# Nanobody designs against the phosphocarrier protein HPr

The target is the phosphocarrier protein HPr from Chlamydiales; the sequence used may be one domain of it.

Target sequence: MKKFSFAVTVTSPQGLHTRPATFIVKLLKGFSSTVTFTFNGETVNAKSVMNILLLAADQNSKIEVTVEGSDADLLKESLIKVFEQGFMERCNGG

Starting nanobody (VHH) sequence: QVQLVESGGGLVQPGGSLRLSCAASGFTSSLVLMGWFRQDPGKEREFVAALNVQLGATAYADSVKGRFTISRDNAKNTLYLQMNNPKPEDTAVYYCARTRPYQLSRSASVFAYWGQGTQVTVSS

Modelled complex:
Amino acid sequence: MKKFSFAVTVTSPQGLHTRPATFIVKLLKGFSSTVTFTFNGETVNAKSVMNILLLAADQNSKIEVTVEGSDADLLKESLIKVFEQGFMERCNGG
Amino acid sequence: QVQLVESGGGLVQPGGSLRLSCAASGFTSSLVLMGWFRQDPGKEREFVAALNVQLGATAYADSVKGRFTISRDNAKNTLYLQMNNPKPEDTAVYYCARTRPYQLSRSASVFAYWGQGTQVTVSS
Repeated sequence: MKKFSFAVTVTSPQGLHTRPATFIVKLLKGFSSTVTFTFNGETVNAKSVMNILLLAADQNSKIEVTVEGSDADLLKESLIKVFEQGFMERCNGG
Repeated sequence: QVQLVESGGGLVQPGGSLRLSCAASGFTSSLVLMGWFRQDPGKEREFVAALNVQLGATAYADSVKGRFTISRDNAKNTLYLQMNNPKPEDTAVYYCARTRPYQLSRSASVFAYWGQGTQVTVSS
């Protein structure tokens, strides 16, 4: 059982609004690990769109992430990439 | 219809190198894993490495970290496993595999598509 804590920064000009929140939840639900986001003293289960929206995290917000489970390593790497690359599903043409 | 075809298996000496290829066909959704598993006779398939196709995130089994590298050529839709410094315990049939969309755990049970396998034998 692996456990990681790390930080991600919201780079989206509109913050973690509905579209980023929906994408994040879709990604996170693909893993069996538990995952929480903490911002301004509020800790929420990140596998819920409403919970992510409740954080009201604007651009440049630093969110503390805690993940635990057998696939937490891949979840961590995936989540870091999502915050770096943006919150849109892309089709793989090849 | 997703098809995965492995190649590049064979006999390799300890300390050498071998590169496995997996040619993928069919349309690939953005949030899937592609990966390599291996299997000894009479045992369950063992996770080796995986890559998230959209994000480029990777994970490796502890037994292969620092020796094997997973990569993908997006233009050719080909997954690779570079096997450096192989050991006799790496001898196995190696399978290329892919998940359905949004199944991102590295467990073999979430991989829906599998190749036929390619034998790798590391001489003792």

Every structure and every binding effect below was computed, and none was measured. Numbering runs sequentially along each chain, not by an antibody scheme.

## CDR3 and CDR1 around the target's Leu27 and Gly30

The first mutant carried Leu104→Ile in CDR3. In the starting design, the binder's Leu104 sat against target residues Leu27, Gly30 and Phe31, and its backbone hydrogen-bonded with the backbone of the target's Gly30. Evaluated Leu104→Ile: this binder was predicted to bind far more weakly than the starting design, which was kept. No reliable binding pose came out of the modelling, so there were no new contacts to read. Leucine and isoleucine are equally large and both nonpolar, so the likelier cause is shape: isoleucine branches right beside the backbone.

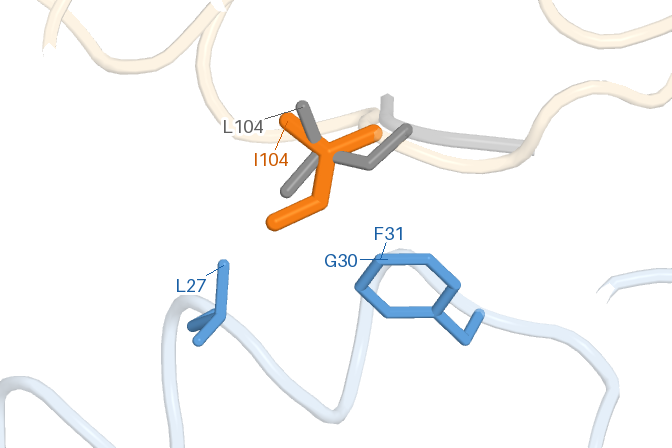
Leu104→Ile near target residues Leu27, Gly30 and Phe31, with the old side chain in gray, the new one in orange and the target's residues in blue. In every panel, a dashed line is a polar contact in that particular model; the description keeps to bonds found in a majority of the models.

Another mutant combined Leu31→Lys in CDR1 with Leu55→Tyr in CDR2. The binder's Leu31 had rested against target residues Phe23 and Leu27. Its Leu55 had covered the target's Ser78 and Val82, while the backbone of Leu55 hydrogen-bonded to the target's Gln85. When Leu31→Lys and Leu55→Tyr were introduced together, the complex with the target was predicted to be far weaker, and neither was carried forward. The model gave no dependable placement for the pair. A charged lysine beside Phe23 and Leu27 is a plausible problem, but the result cannot be divided between the two substitutions.

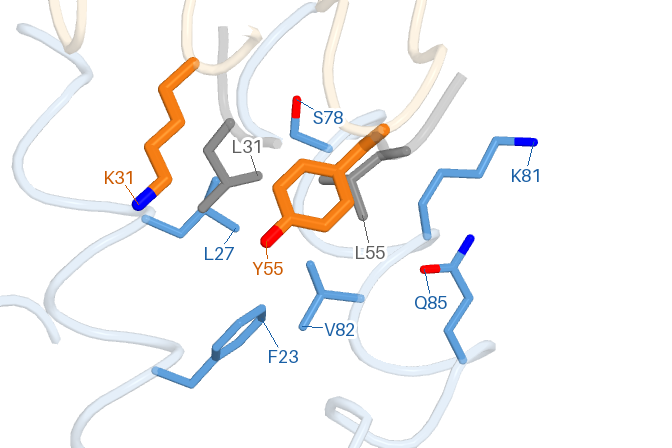
Leu31→Lys and Leu55→Tyr, with target residues Phe23, Leu27, Ser78, Lys81, Val82 and Gln85.

Ser105→Leu altered the CDR3 residue next to Leu104. Ser105 had met the target through a hydrogen bond between its own backbone and that of the target's Gly30. Binding of the binder after Ser105→Leu was predicted to be much worse than that of the best design so far, still the starting one. The interface could not be modelled with any confidence. The original bond did not involve the serine side chain, so the trouble may lie in the leucine itself, which is bulkier and nonpolar.

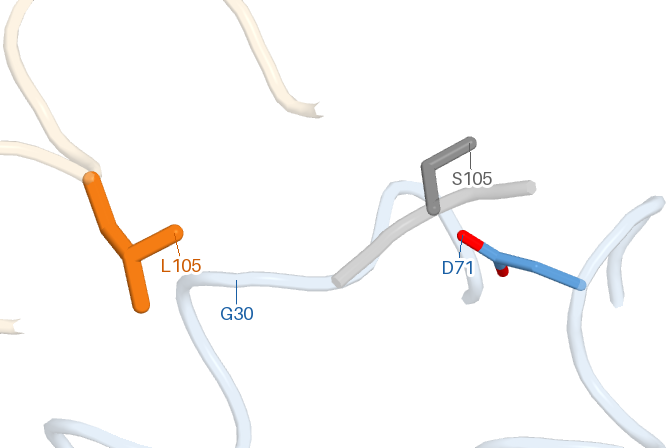
Ser105→Leu, laid onto the earlier design's pose, with target residues Gly30 and Asp71.

## CDR2 along the target's Glu77 and Lys81

Gly56→Lys placed a long, charged side chain in CDR2, where the glycine had made only slight contact with the target's Lys81. For the Gly56→Lys variant, the interface with the target was predicted to bind about as well as before, and the starting design was retained. Lys56 still only grazed the target's Lys81. The two positive charges might have been expected to repel, but the contact was probably too marginal to matter.

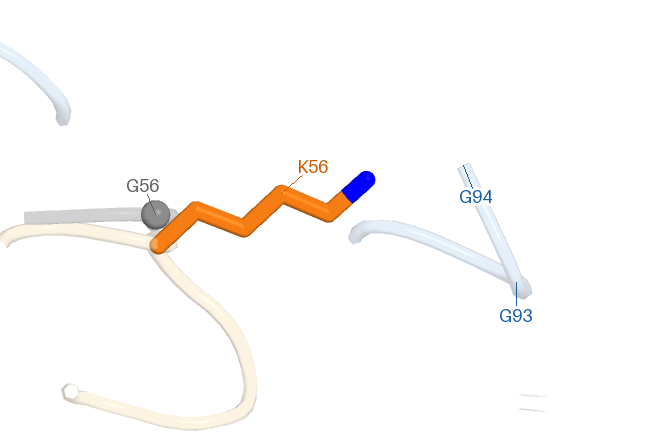
Gly56→Lys, with target residues Gly93 and Gly94.

Thr58→Ser, also in CDR2, trimmed a small polar residue to a smaller one. Thr58 had lightly touched target residues Leu74 and Glu77. Binder with Thr58→Ser: a stronger predicted hit than the best design so far, so Ser58 was carried forward. Ser58 had the same light contacts with the same two target residues. The contacts therefore do not explain the gain.

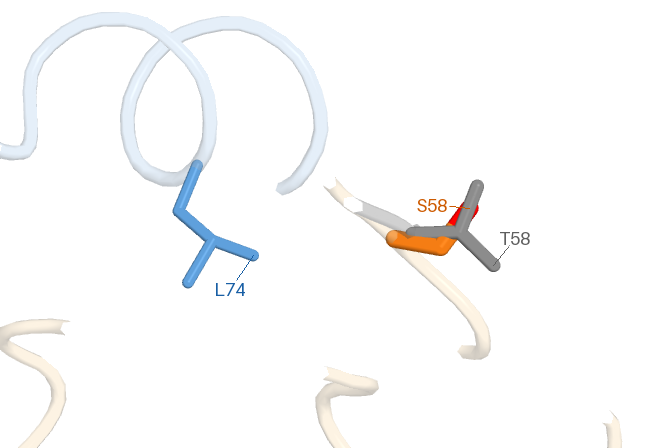
Thr58→Ser beside the target's Leu74.

## CDR3 beside the target's Lys2 and Asp73

Arg106→Tyr exchanged a charged CDR3 side chain for an aromatic one. Arg106 had formed a salt bridge with the target's Asp73 and lain against the target's Asp71 and Asp73, but it also sat close to the target's Lys2, another positive charge. Evaluated Arg106→Tyr: this binder was predicted to bind more strongly than the best design so far, and Tyr106 joined Ser58 in it. The tyrosine hydrogen-bonded to the target's Lys2 and Asp73 and to the backbone of the target's Ser70, and it lay against Asp71, Asp73 and Leu74. The salt bridge was gone, but so was the clash of charge with Lys2, which may be why the exchange paid off.

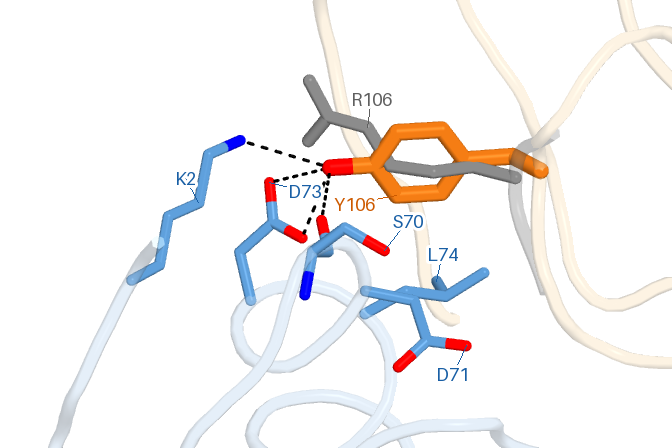
Arg106→Tyr among target residues Lys2, Ser70, Asp71, Asp73 and Leu74.

## CDR2 from the target's Cys91 to its Leu74

Gln54→Tyr changed a CDR2 residue that had made only a faint contact with the target's Cys91. When Gln54→Tyr was introduced, the complex with the target was predicted to be weaker, and Gln54 stayed. Yet contacts were added: Tyr54 reached the target's Phe23 and hydrogen-bonded to the backbone of the target's Met88. Elsewhere, the binder's Asn52 gained a hydrogen bond to the target's Ser78, and its Leu55 came to rest on the target's Leu27. These contacts do not account for the loss.

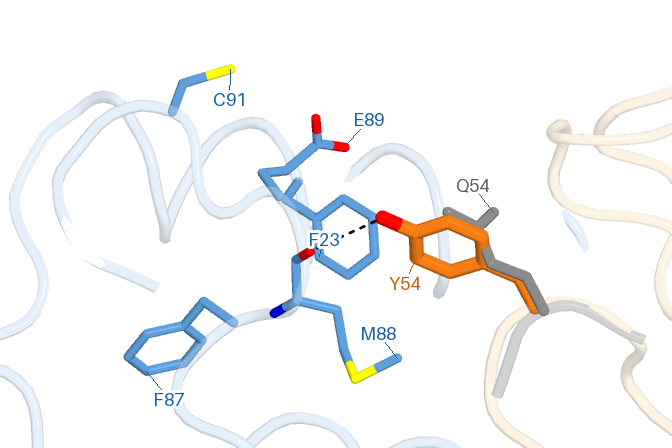
Gln54→Tyr, with target residues Phe23, Phe87, Met88, Glu89 and Cys91.

Gln54→Met, at the same position, replaced the polar glutamine with a nonpolar side chain. The starting point was again Gln54 with its faint contact to the target's Cys91. Binding of the binder after Gln54→Met was predicted to be far worse than that of the best design so far, which did not change. No trustworthy pose emerged. So slight a contact gives no clear reason for so large a drop.

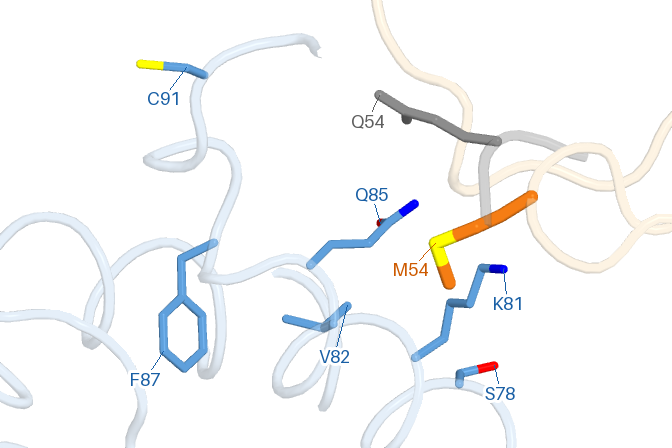
Gln54→Met, with target residues Ser78, Lys81, Val82, Gln85, Phe87 and Cys91.

Gly56→Ser and Ala59→Pro were then made together in CDR2. Gly56 had just brushed the target's Lys81, while Ala59 had sat against the target's Leu74. For the variant with Gly56→Ser and Ala59→Pro, the interface with the target was predicted to bind far worse, and both substitutions were dropped. Its binding pose was too uncertain to interpret. Lysine at position 56 had earlier made little difference, which draws suspicion to Pro59, but neither substitution was tried alone.

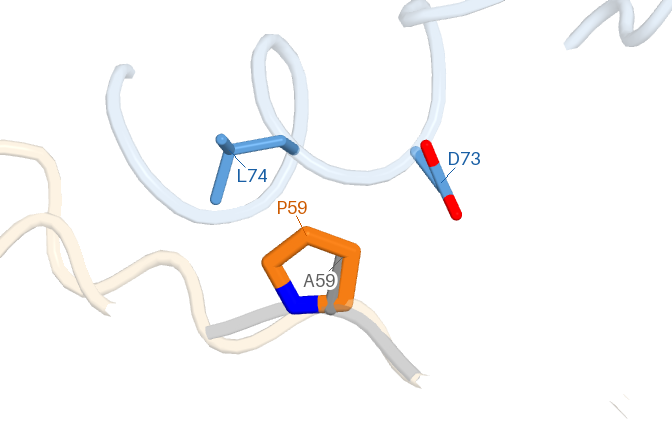
Ala59→Pro, laid onto the earlier design's pose, with target residues Asp73 and Leu74.

## CDR3 and CDR2 between the target's Gly30 and Leu74

Ser105→Leu came up again, now in a binder that already held Ser58 and Tyr106. Here Ser105 kept its backbone-to-backbone hydrogen bond with the target's Gly30 and also hydrogen-bonded to the target's Asp71. Binder with Ser105→Leu: a far weaker predicted hit than the best design so far, so Ser105 remained. The modelling again failed to place the binder convincingly. Leucine's nonpolar side chain cannot hydrogen-bond to Asp71, and its bulk may be unwelcome as well.

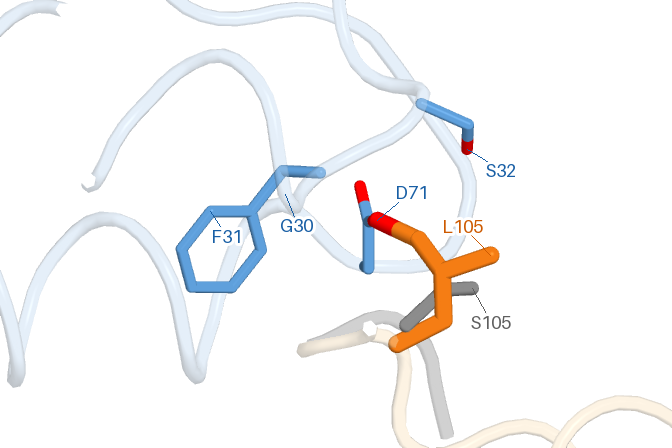
Ser105→Leu, with target residues Gly30, Phe31, Ser32 and Asp71.

Asn52→Thr in CDR2 was paired with Leu104→Tyr in CDR3. Asn52 had made slight contact with target residues Leu27 and Ser78; Leu104 had its contacts with Leu27, Gly30 and Phe31 and its backbone bond with Gly30. Evaluated Asn52→Thr with Leu104→Tyr: this binder was predicted to bind about as strongly as the best design so far, and neither substitution was adopted. Tyr104 preserved all of Leu104's contacts, and Thr52 settled against the target's Leu74. The binder's Leu55 gained the target's Leu27 while its Leu31 lost it. Tyrosine's large aromatic side chain can probably cover the same nonpolar patch, though any effect of Thr52 is mixed in.

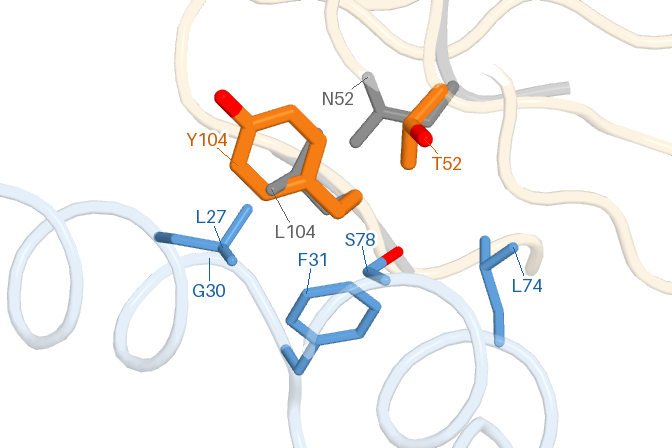
Asn52→Thr and Leu104→Tyr, with target residues Leu27, Gly30, Phe31, Leu74 and Ser78.

## CDR1 against the target's Leu74

Leu33→Tyr changed a CDR1 leucine that had rested on the target's Leu74. When Leu33→Tyr was introduced, the complex with the target was predicted to be far weaker, and Leu33 was kept. No pose could be relied on. The tyrosine is larger and carries a polar hydroxyl, and either feature may suit this nonpolar contact poorly.

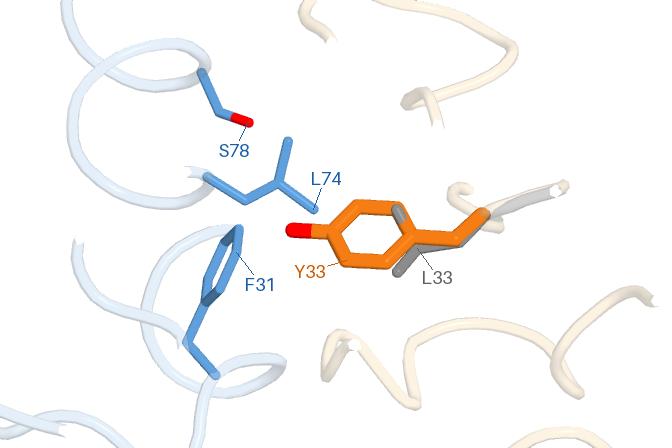
Leu33→Tyr, laid onto the earlier design's pose, with target residues Phe31, Leu74 and Ser78.

## CDR3 near the target's Lys26 and Gly30

Gln103→His changed a CDR3 residue that had only skimmed the target's Gly30. Binding of the binder after Gln103→His was predicted to be roughly on par with that of the best design so far, and Gln103 was retained. His103 touched Gly30 just as lightly, which fits a side chain with little part in the interface.

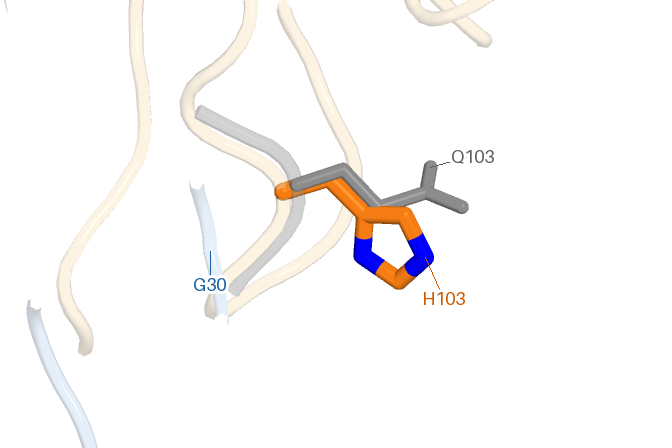
Gln103→His beside the target's Gly30.

Tyr102→Asp and Leu104→Lys were made together in CDR3. Tyr102 had lain against the target's Lys26, and Leu104 still held its place on Leu27, Gly30 and Phe31 with the backbone bond to Gly30. For the variant with Tyr102→Asp and Leu104→Lys, the interface with the target was predicted to bind far worse, and the best design so far stood. There was no credible pose to examine. Lys104 would bring a charge to a largely nonpolar contact, a likely fault, but the share of Asp102 is unknown.

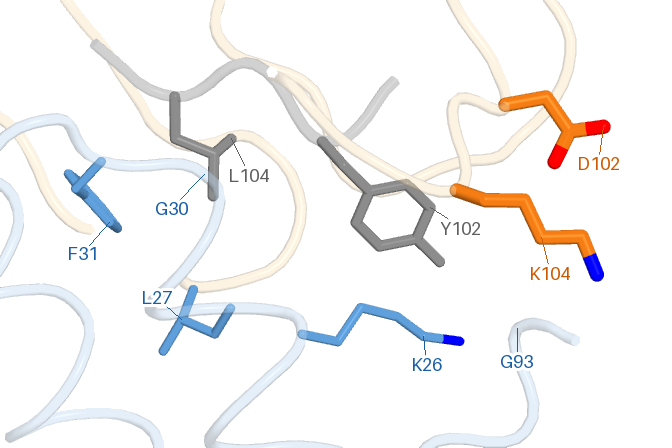
Tyr102→Asp and Leu104→Lys, laid onto the earlier design's pose, with target residues Lys26, Leu27, Gly30, Phe31 and Gly93.

Asn52→Leu in CDR2 came together with Tyr102→Gly in CDR3. Asn52 had lightly touched the target's Leu27 and Ser78, and Tyr102 had covered the target's Lys26. Binder with Asn52→Leu and Tyr102→Gly: a stronger predicted hit than the best design so far, so both were carried forward. Leu52 lightly touched Leu27, Phe31 and Ser78, Gly102 merely grazed Gly30, and the binder's Leu55 now also rested on Leu27. More nonpolar surface around Leu27 may have helped, but the pair does not show which substitution mattered.

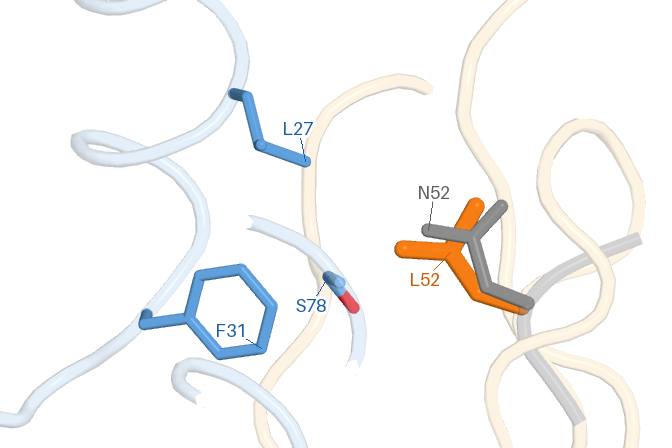
Asn52→Leu, with target residues Leu27, Phe31 and Ser78.

## CDR2 over the target's Leu27 and Ser78

Leu55→Asp put a negative charge at the CDR2 position that lay against target residues Leu27, Ser78 and Val82. Evaluated Leu55→Asp: this binder was predicted to bind far more weakly than the best design so far, and Leu55 stayed. The model offered no pose worth trusting. A charged side chain is a poor match for Leu27 and Val82, which is the probable reason.

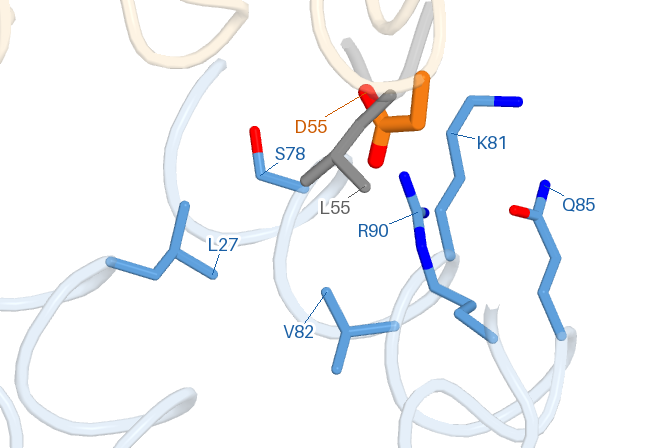
Leu55→Asp, laid onto the earlier design's pose, with target residues Leu27, Ser78, Lys81, Val82, Gln85 and Arg90.

Leu52→Asp altered the recently introduced leucine, which had light contacts with the target's Leu27, Phe31 and Ser78. When Leu52→Asp was introduced, the complex with the target was predicted to be weaker, and Leu52 was kept. Asp52 still touched Leu27 and Ser78 lightly but no longer met Phe31, while the binder's Leu31 gained contact with the target's Phe23. A charge beside nonpolar Leu27 probably costs more than it returns.

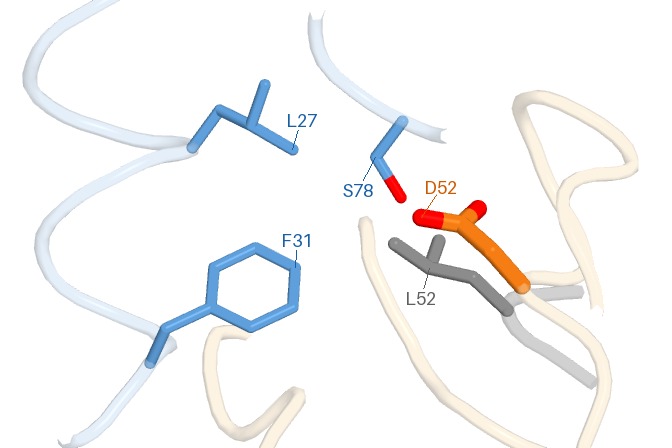
Leu52→Asp, with target residues Leu27, Phe31 and Ser78.

## CDR2, CDR3 and CDR1 in combination

Ser58→Met in CDR2 was joined with Leu104→Ile in CDR3. The backbone of Ser58 now hydrogen-bonded to the target's Glu77, and Leu104 kept its contacts with Leu27, Gly30 and Phe31 and its backbone bond to Gly30. Binding of the binder after Ser58→Met and Leu104→Ile was predicted to be far worse than that of the best design so far, which was left as it was. Again the pose was unreliable. Ile104 alone had been just as damaging in the starting design and could account for the loss; the effect of Met58 stays open.

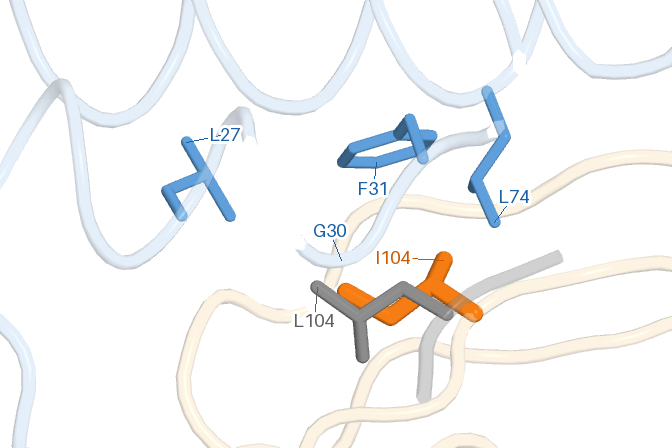
Leu104→Ile, with target residues Leu27, Gly30, Phe31 and Leu74.

Leu31→Ala in CDR1 was combined with Ser105→Arg in CDR3. Leu31 had rested on the target's Lys26 and Leu27; Ser105 had its backbone bond with Gly30 and a hydrogen bond to Asp71. For the variant with Leu31→Ala and Ser105→Arg, the interface with the target was predicted to bind far worse, and neither was taken up. The modelled complex was not dependable. Alanine offers less nonpolar surface and arginine is much larger than serine, so either could be at fault.

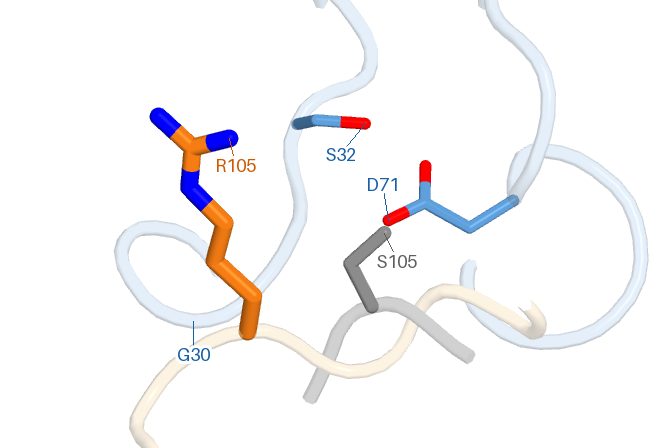
Ser105→Arg, with target residues Gly30, Ser32 and Asp71.

The overall best design therefore carried Asn52→Leu, Thr58→Ser, Tyr102→Gly and Arg106→Tyr. It was predicted to bind far better than the starting design, with a confidently modelled interface.

Final nanobody sequence: QVQLVESGGGLVQPGGSLRLSCAASGFTSSLVLMGWFRQDPGKEREFVAALLVQLGASAYADSVKGRFTISRDNAKNTLYLQMNNPKPEDTAVYYCARTRPGQLSYSASVFAYWGQGTQVTVSS

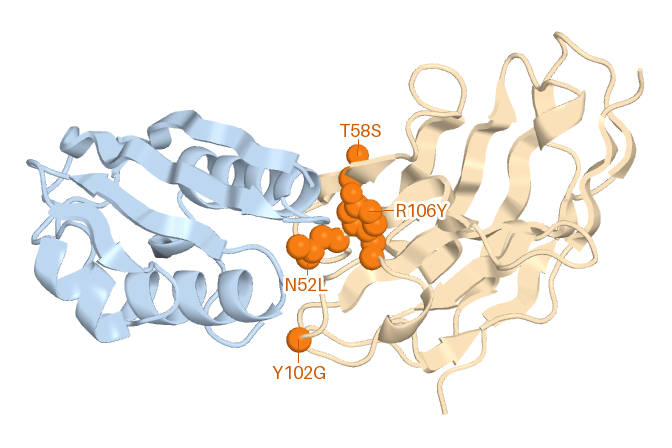
The whole final complex, with the target in pale blue, the binder in pale orange and the side chains that differ from the start as orange spheres.

## What this target wants from a binder

The predictions favor a nonpolar core facing the target's Leu27, Phe31, Leu74 and Val82. Binder positions 33 and 55 are best left as leucine: Tyr33 and Asp55 were each very damaging alone. Leu31 belongs to the same core, but it was changed only alongside other residues, so its own weight is uncertain. Position 104 needs a side chain that covers Leu27 and Phe31. Leucine does this, tyrosine appeared tolerable when paired with Thr52, and isoleucine should be avoided. At position 52, leucine is favored over aspartate; its advantage over asparagine was seen only together with Gly102.

Around that core, the predictions favor small or polar groups that can hydrogen-bond. Ser105 reaches the target's Gly30 and Asp71, and leucine there was harmful both times. Tyr106 suits the mixed surface of Lys2, Ser70, Asp71 and Asp73 better than arginine, which brings a second positive charge close to Lys2. Ser58 is preferred to threonine, for reasons the contacts do not reveal. Gln54 is best kept, although its slight contact does not show why.

Positions 56 and 103 appear more forgiving, since Lys56 and His103 changed little. Ala59 sits against Leu74 and is safest unchanged, although proline there was tried only with Ser56. Above all, the predictions advise against placing charge over Leu27 and Val82, or bulk at Ser105.